# Tuning a helical minibinder against a cupin-superfamily protein

The target, a mannose-6-phosphate isomerase-like protein from Microbacteriaceae: MELARLAELSHPFLSQLERGQARPSMVSLERIARALGSSQIELIAAATDDLVPGGATQRVSLVRSMEGPQGPFGGGEARILVHGDVPFVPMEFRGSNVSVGEFYTHEEDEFLHVVSGRVLVDLAEEGTFELGPGDSIHYAGGTLHRWCSAVVGEYHLFIVKERRAG

The 70-residue starting binder: GEAERKKLQKRLYDFMKAYHKIQKKMAKKPLSKKKEKEIMKELDKTMKKFRVLLKDIIKFLKEEEEAANQ

Here is the predicted structure of the unmutated complex.
Amino acid sequence: MELARLAELSHPFLSQLERGQARPSMVSLERIARALGSSQIELIAAATDDLVPGGATQRVSLVRSMEGPQGPFGGGEARILVHGDVPFVPMEFRGSNVSVGEFYTHEEDEFLHVVSGRVLVDLAEEGTFELGPGDSIHYAGGTLHRWCSAVVGEYHLFIVKERRAG
Amino acid sequence: GEAERKKLQKRLYDFMKAYHKIQKKMAKKPLSKKKEKEIMKELDKTMKKFRVLLKDIIKFLKEEEEAANQ
Repeated sequence: MELARLAELSHPFLSQLERGQARPSMVSLERIARALGSSQIELIAAATDDLVPGGATQRVSLVRSMEGPQGPFGGGEARILVHGDVPFVPMEFRGSNVSVGEFYTHEEDEFLHVVSGRVLVDLAEEGTFELGPGDSIHYAGGTLHRWCSAVVGEYHLFIVKERRAG
Repeated sequence: GEAERKKLQKRLYDFMKAYHKIQKKMAKKPLSKKKEKEIMKELDKTMKKFRVLLKDIIKFLKEEEEAANQ
């Protein structure tokens, strides 16, 4: 059925959400965004495009330390570090969750670098990795992933996500 | 069409921001009963908007599918 292919959400779950018997998870929100031809990252990025009329076509994009759109992402909060249509989306991410939620997956390759804190990165069949400051990990598109703090406290990541056309 | 798609995307983003802020408020150290009640009212209002949005998104996707199958 074309509807199921477009939404990637189960019919019973959609019914529960419509009736107020469930609250959406971040994974569910990502699936809804994708059904609209977007993603959580693209929605966050779009929040700045109306401030710089020519920004998408400029050769240089500068985001100061206190600037850039911020929004919910992956159980924490992300700040986009570029404007415009570039082939990747660098962002900083801050979270403090000590347990993981549902697995995420997407077509885009993703790179994580730990700025501060300690992070458990669960890549399902590829393994679970504990990262500390200065550590980095990349995983190819299609890899199941989720992460949380390895200790009680906040962690700070630098993330680069591939941006695919279409 | 595309204009409606962008409006739905913006409403989804607005919901995500509002919901995230509410979740952060609920996660903070012990709250007074007055503040808990205020947060729950805000959550109820936000979830009502989400349910309307979800219905609009489903309707939009069905209409887009029907147009594509013409």

The site is a largely helical surface with several exposed leucines, bordered by charged residues and loops. Binder helix 1 runs past target L36, L43 and P24 toward P72 and E77, while helix 2 covers target R23, L17 and E18. All structures here are models, and the effects on binding are computed estimates that no experiment has checked.

Each mutant is compared with the reference, the best design up to that point. Residues belong to the binder unless labeled as the target's.

## Helix 1 and the hydrophobic patch

The first mutant is Q9->A/D14->H/M16->Q. Q9 hydrogen-bonds to the backbone of target L36 and touches target S38 and L43, D14 has no steady partner, and M16 lies against target Q40 and P72. Predicted binding is about the same. A9 barely reaches the target and Q16 shifts to target L29. New contacts elsewhere, including I57 and I58 against target L3, may offset the losses. The starting design remains the reference.

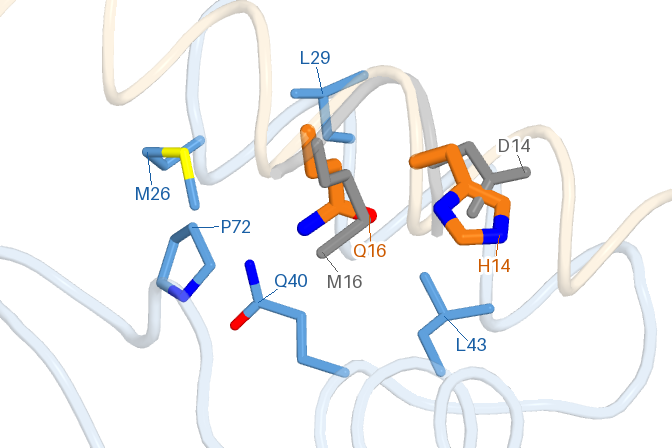
M16->Q and D14->H with target L29, Q40 and P72, showing old side chains in gray, new ones in orange and target residues in blue. Each close-up shows one of several predicted models, with close polar atoms joined by dashes; some don't hold up in repeat predictions, and the text doesn't count them.

In L12->I/F15->P/F60->L, L12 starts out against target I32, A33 and L43, F15 against target P24 and L29, and F60 against target L36. Predicted binding is far weaker, and no reliable complex emerges. Proline is the obvious suspect, since it lacks the backbone NH that a helix needs, though the other changes may contribute.

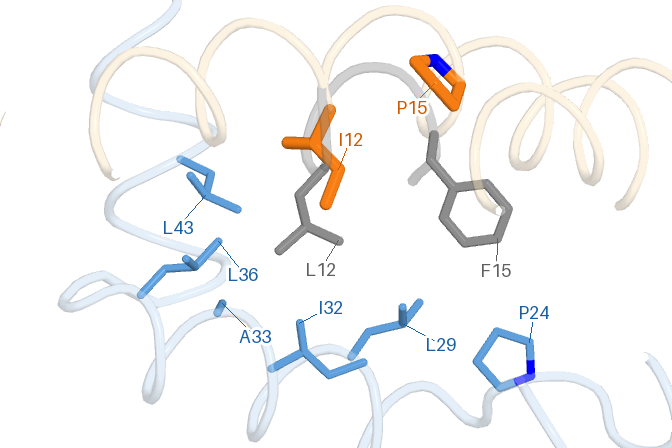
L12->I and F15->P overlaid on the reference pose, near target P24, L29 and I32.

L12->M/L43->F/L54->E alters L12 again, along with L43, which touches target R23, and L54, which touches target L17 and E18. The result is much weaker predicted binding, with no dependable placement of the binder. A carboxylate at 54 would probably suit neither a leucine neighbor nor another glutamate.

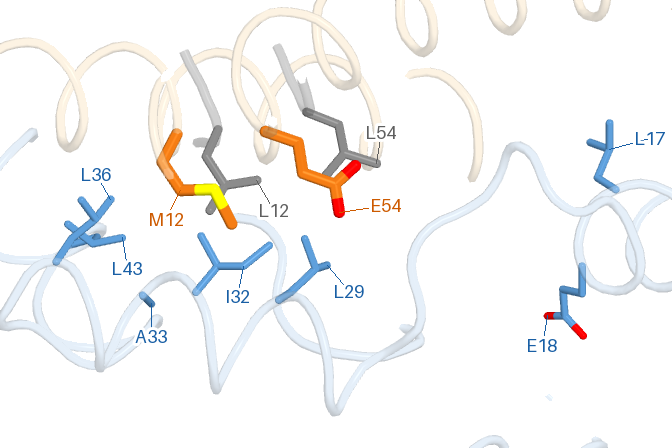
L12->M and L54->E near target L17, E18, I32 and L43.

Next is Q9->K/K17->M/M40->E. Q9 meets target L36, S38 and L43, K17 has no steady contact, and M40 only grazes target R23. Predicted binding is stronger, and this mutant becomes the reference. K9 gives up the hydrogen bond but keeps all three neighbors, presumably through its long aliphatic stem. M17 reaches target G71, E40 has no steady partner, and Y19 gains a hydrogen bond to the backbone of target P24. The added packing may help, but no single change can be credited.

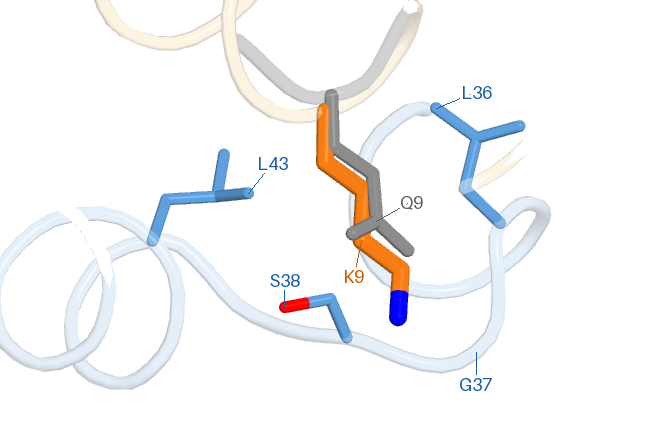
Q9->K beside target L36, S38 and L43.

## The polar rim and the middle of the interface

H20->F/R51->Q/I58->K involves both helices. H20 touches target P72 and hydrogen-bonds to target E77, R51 lies against target E18 and G20, and I58 meets target M1, L3 and E18. Predicted binding is essentially unchanged, so the reference stays. F20 keeps the packing without the hydrogen bond, Q51 bonds to the backbone of target E18, and K58 forms a salt bridge with that glutamate. The gains and losses may simply cancel.

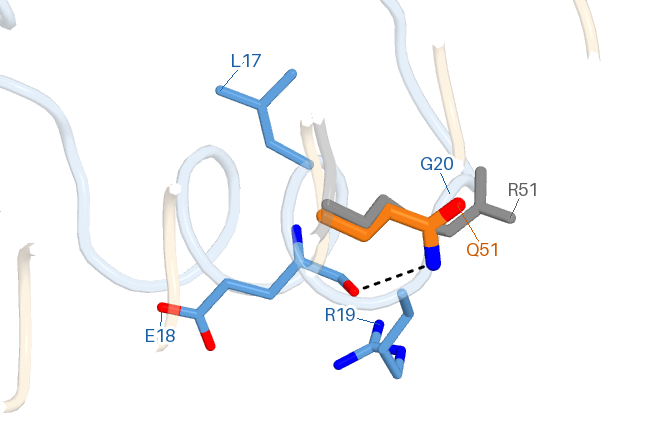
R51->Q beside target E18 and G20.

M16->V/K24->Q/L54->A replaces M16 at target Q40 and P72, K24 in its salt bridge with target E77, and L54 at target L17 and E18. This time predicted binding is far weaker. V16 trades target Q40 for L29, while Q24 and A54 hardly reach their partners. Losing a charge pair and hydrophobic bulk together is a plausible cause.

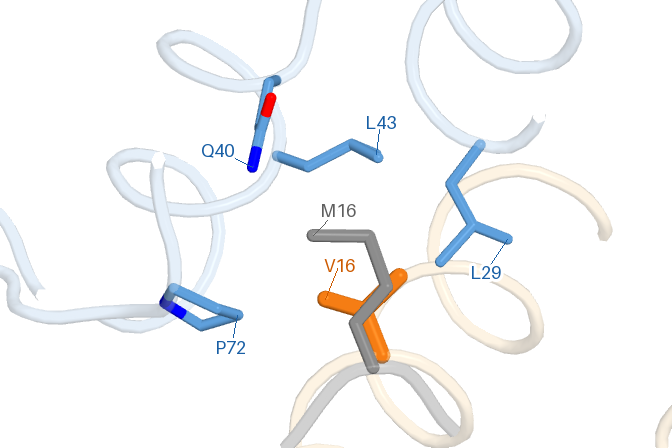
M16->V among target L29, Q40 and P72.

In L12->A/M16->K/Y19->F/I58->M, the old residues contact the target at I32, A33 and L43 (L12), Q40 and P72 (M16), P24 (Y19), and M1, L3 and E18 (I58). Predicted binding comes out much weaker, without a credible docked structure. Alanine probably leaves a hollow over the hydrophobic patch, although simultaneous changes make blame hard to assign.

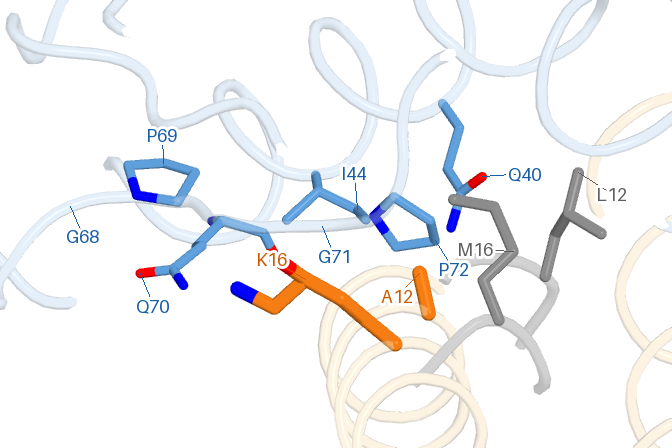
M16->K and L12->A, with target Q40, I44 and P72.

Y13->V/M16->L/K24->E takes Y13 from target L43, I44 and A47, M16 from target Q40 and P72, and K24 from its pairing with target E77. Weaker predicted binding follows. L16 adds contacts with target M26 and I44, but V13 no longer reaches target I44. E24 puts a negative charge beside target E77, and H20 loses its hold on that residue. Repulsion and the smaller side chain at 13 likely outweigh the extra packing.

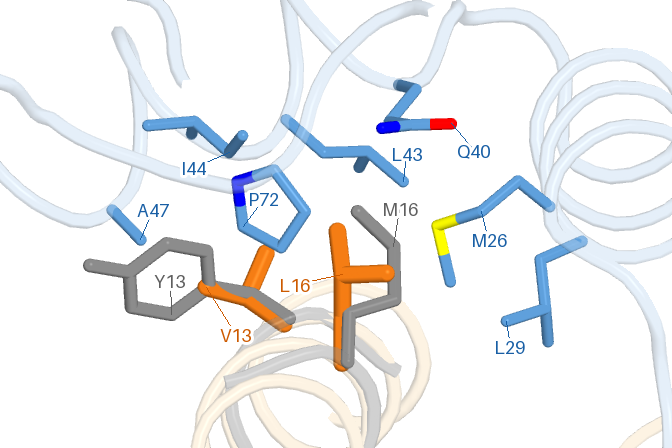
M16->L and Y13->V with target M26, Q40, I44 and A47.

Y13->F/Y19->R/I58->K revisits Y13 on target L43, I44 and A47, Y19 on target P24, and I58 at target M1, L3 and E18. The model predicts stronger binding, making this the new reference. F13 keeps all three contacts, so the hydroxyl looks dispensable. R19 retains the hydrogen bond to the target P24 backbone, and K58 pairs with target E18. That salt bridge may help, but it also appeared in a mutant with no net gain.

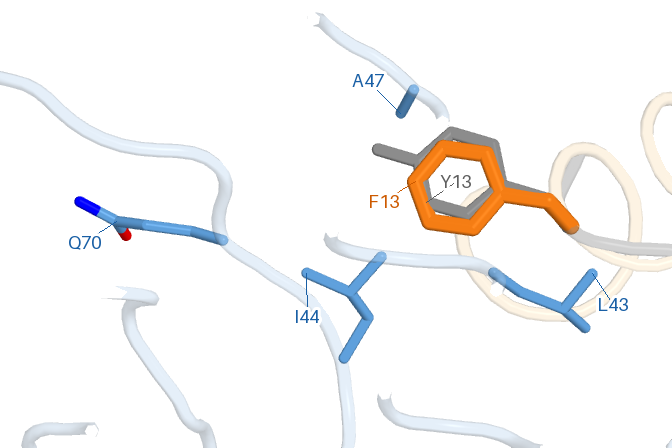
Y13->F against target L43, I44 and A47.

## Packing along both helices

L43->I/M47->L/L54->Y is confined to helix 2, where L43 and M47 touch target R23 and L54 touches target L3, L17 and E18. Predicted binding is weaker. I43 and L47 keep their partner, while Y54 lies against target L14, L17 and I32. R51 loses target E18 and I57 loses target L3, suggesting that the larger ring displaces its neighbors.

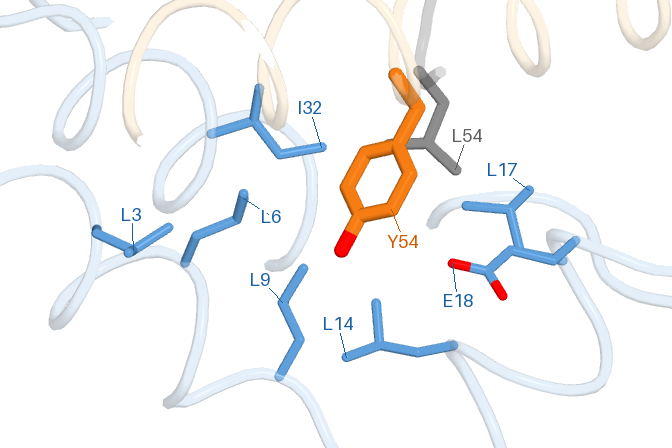
L54->Y among target L14, L17, E18 and I32.

With M16->I/L43->T/E65->D, the contacts at stake are M16 with target Q40 and P72, L43 with target R23, and E65 with the like-charged target E2. The mutant has weaker predicted binding. I16 swaps target Q40 for L29, T43 barely reaches target R23, and D65 leaves the charge mismatch in place. Thinner packing at 43 may be part of the cost.

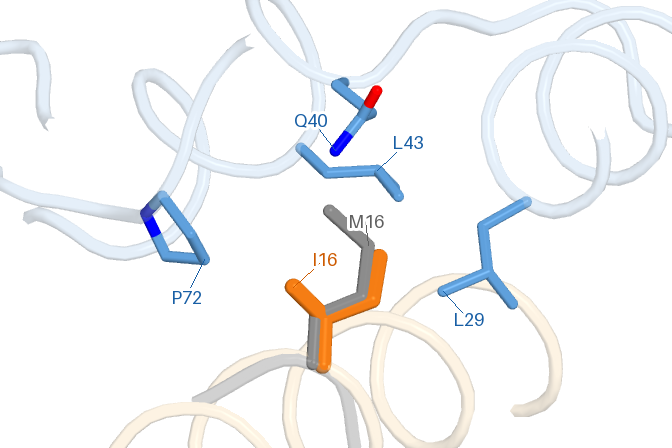
M16->I near target L29, Q40 and P72.

K6->P/L12->F/L54->Y changes K6, which grazes target D50, plus L12 on target I32, A33 and L43 and L54 on target L3, L17 and E18. Predicted binding ends up far weaker. Both rings touch more residues than the leucines did, with F12 adding target L29 and Y54 reaching target L6, L9, L14 and I32. Yet M16 loses target P72 and M47 loses target R23. The rings may prop the binder out of position, and proline may distort helix 1.

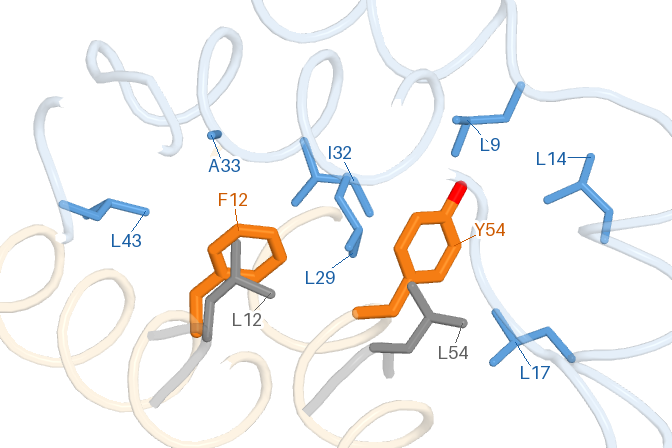
L54->Y and L12->F with target L14, L17, L29 and I32.

In K9->Q/L12->K/M47->A, K9 begins against target L36, S38 and L43, L12 on its hydrophobic patch, and M47 against target R23. Much weaker binding is predicted, and the binder finds no trustworthy position. Glutamine at 9 was tolerated in the starting design, so burying a charge at 12 seems the likelier problem, perhaps compounded by shortening 47.

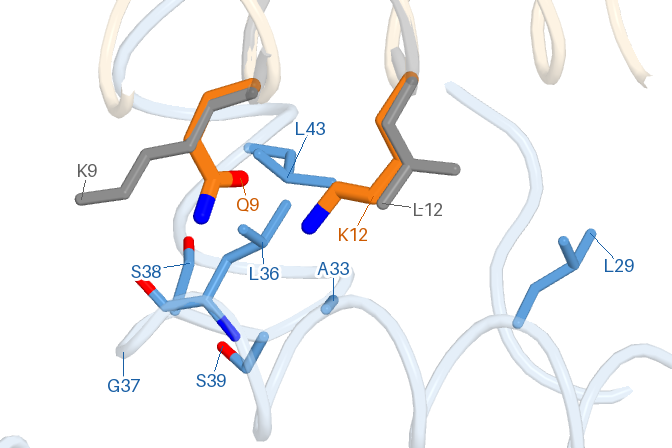
L12->K and K9->Q superimposed on the reference pose, near target A33, L36 and L43.

## The P24 loop and the flanking contacts

K6->L/L8->K/R19->L alters K6, barely touching target D50, L8, resting on target L36, and R19, bonded to the target P24 backbone. Here predicted binding is weaker. L6 has no steady partner and K8 still meets target L36, but L19 only brushes target P24, and M16 loses target P72. Leucine's side chain cannot donate a hydrogen bond, which could explain some of the drop.

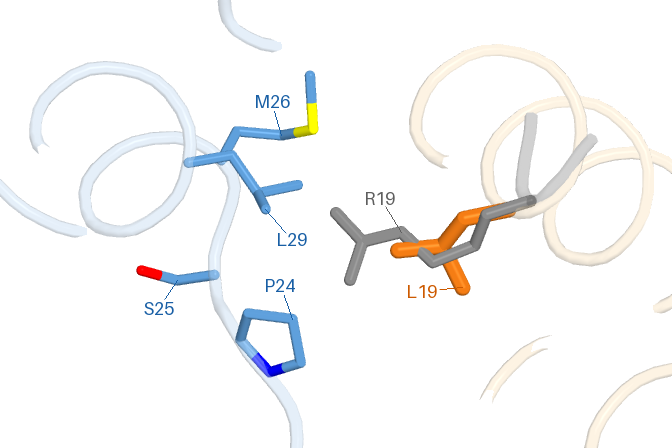
R19->L beside target P24, S25 and M26.

F13->V/F15->Y/K58->L/K62->H replaces F13 on target L43, I44 and A47, F15 on target P24 and L29, K58 in its salt bridge with target E18, and K62, which grazes target E2. Predicted binding is much weaker. V13 again falls short of target I44, L58 cannot form the salt bridge, and H62 has no steady contact. Y15 keeps its partners, though its hydroxyl may fit poorly there. Several losses probably add up.

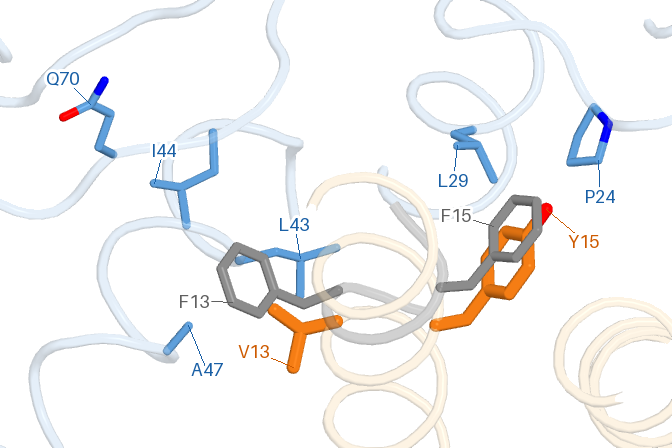
F13->V and F15->Y with target P24, L29, L43 and I44.

F15->D/K24->H/K58->I involves F15 on target P24 and L29 and the lysines paired with target E77 and E18. The prediction is for far weaker binding. D15 scarcely touches target L29, both salt bridges disappear, and R19 loses its backbone hydrogen bond. A small, charged aspartate is probably a poor cover for this nonpolar surface.

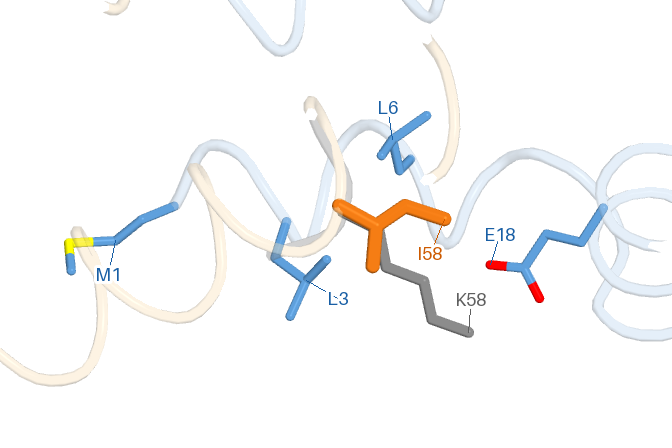
K58->I near target L3, L6 and E18.

In K7->A/L8->V/M16->S/K29->R, neither lysine has a steady target contact, L8 touches target L36, and M16 touches target Q40 and P72. Predicted binding is stronger, and the mutant takes over as the reference. A7 and R29 still lack partners, V8 keeps target L36, and S16 hydrogen-bonds to target Q40. F50 also gains target L17. A small polar group may suit the glutamine and let the binder settle closer, though the serine is not tested alone.

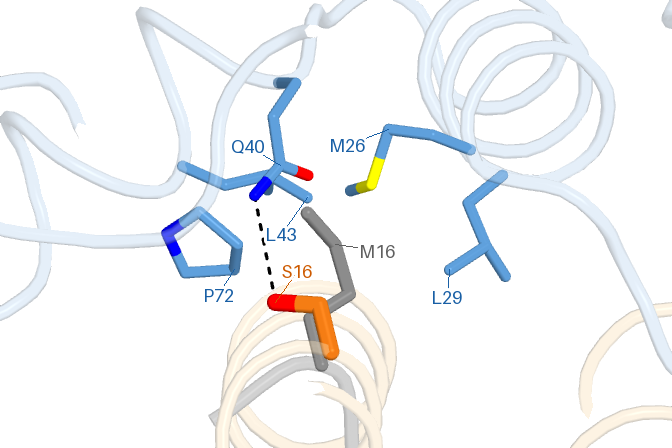
M16->S with target L29, Q40 and P72.

K9->A/R19->Y/K58->I swaps out K9 at target L36, S38 and L43, R19 at target P24 and S25, and K58 at target L3 and E18. This leaves predicted binding far weaker. A9 barely makes contact, Y19 keeps the backbone bond, and I58 keeps the packing without the salt bridge. S16 also loses its bond to target Q40. Each of these residues was tolerated in an earlier design, so the combination or its context probably matters, and the contacts do not fully explain so large a drop.

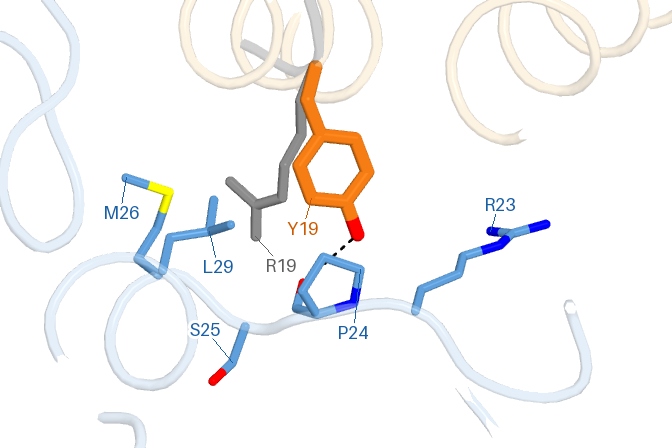
R19->Y beside target P24 and S25.

## The whole interface

The best design carries L8->V/Q9->K/Y13->F/M16->S/K17->M/Y19->R/I58->K at the interface and K7->A/K29->R/M40->E outside it. Its predicted binding is far stronger than that of the starting design, and its interface is modeled with confidence.

Its sequence: GEAERKAVKKRLFDFSMARHKIQKKMAKRPLSKKKEKEIEKELDKTMKKFRVLLKDIKKFLKEEEEAANQ

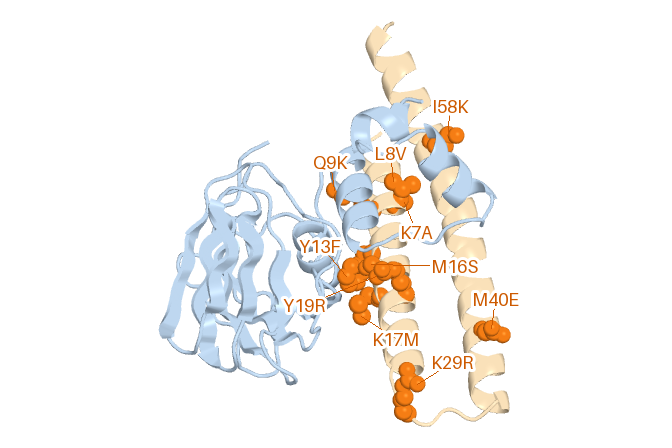
The final complex, with the target pale blue, the binder pale orange and side chains that differ from the start as orange spheres.

Because changes come in groups, the preferences at single positions are inferences. The predictions favor a hydrophobic center with leucine at 12, against target I32, A33 and L43, and at 54, against target L17. Every mutant altering either one fares worse. They also favor phenylalanine at 15 over target P24 and L29, an aromatic ring at 13 that reaches target I44, and a long side chain at 9. F50 adds central packing but is never varied.

Around that center, the favored pattern is polar: lysines at 24 and 58 for target E77 and E18, a donor such as arginine at 19 for the target P24 backbone, and serine at 16 for target Q40. The predictions argue against prolines in helix 1, charges at 12, 15 or 54, an acid facing target E77, and either shrinking or enlarging the central leucines.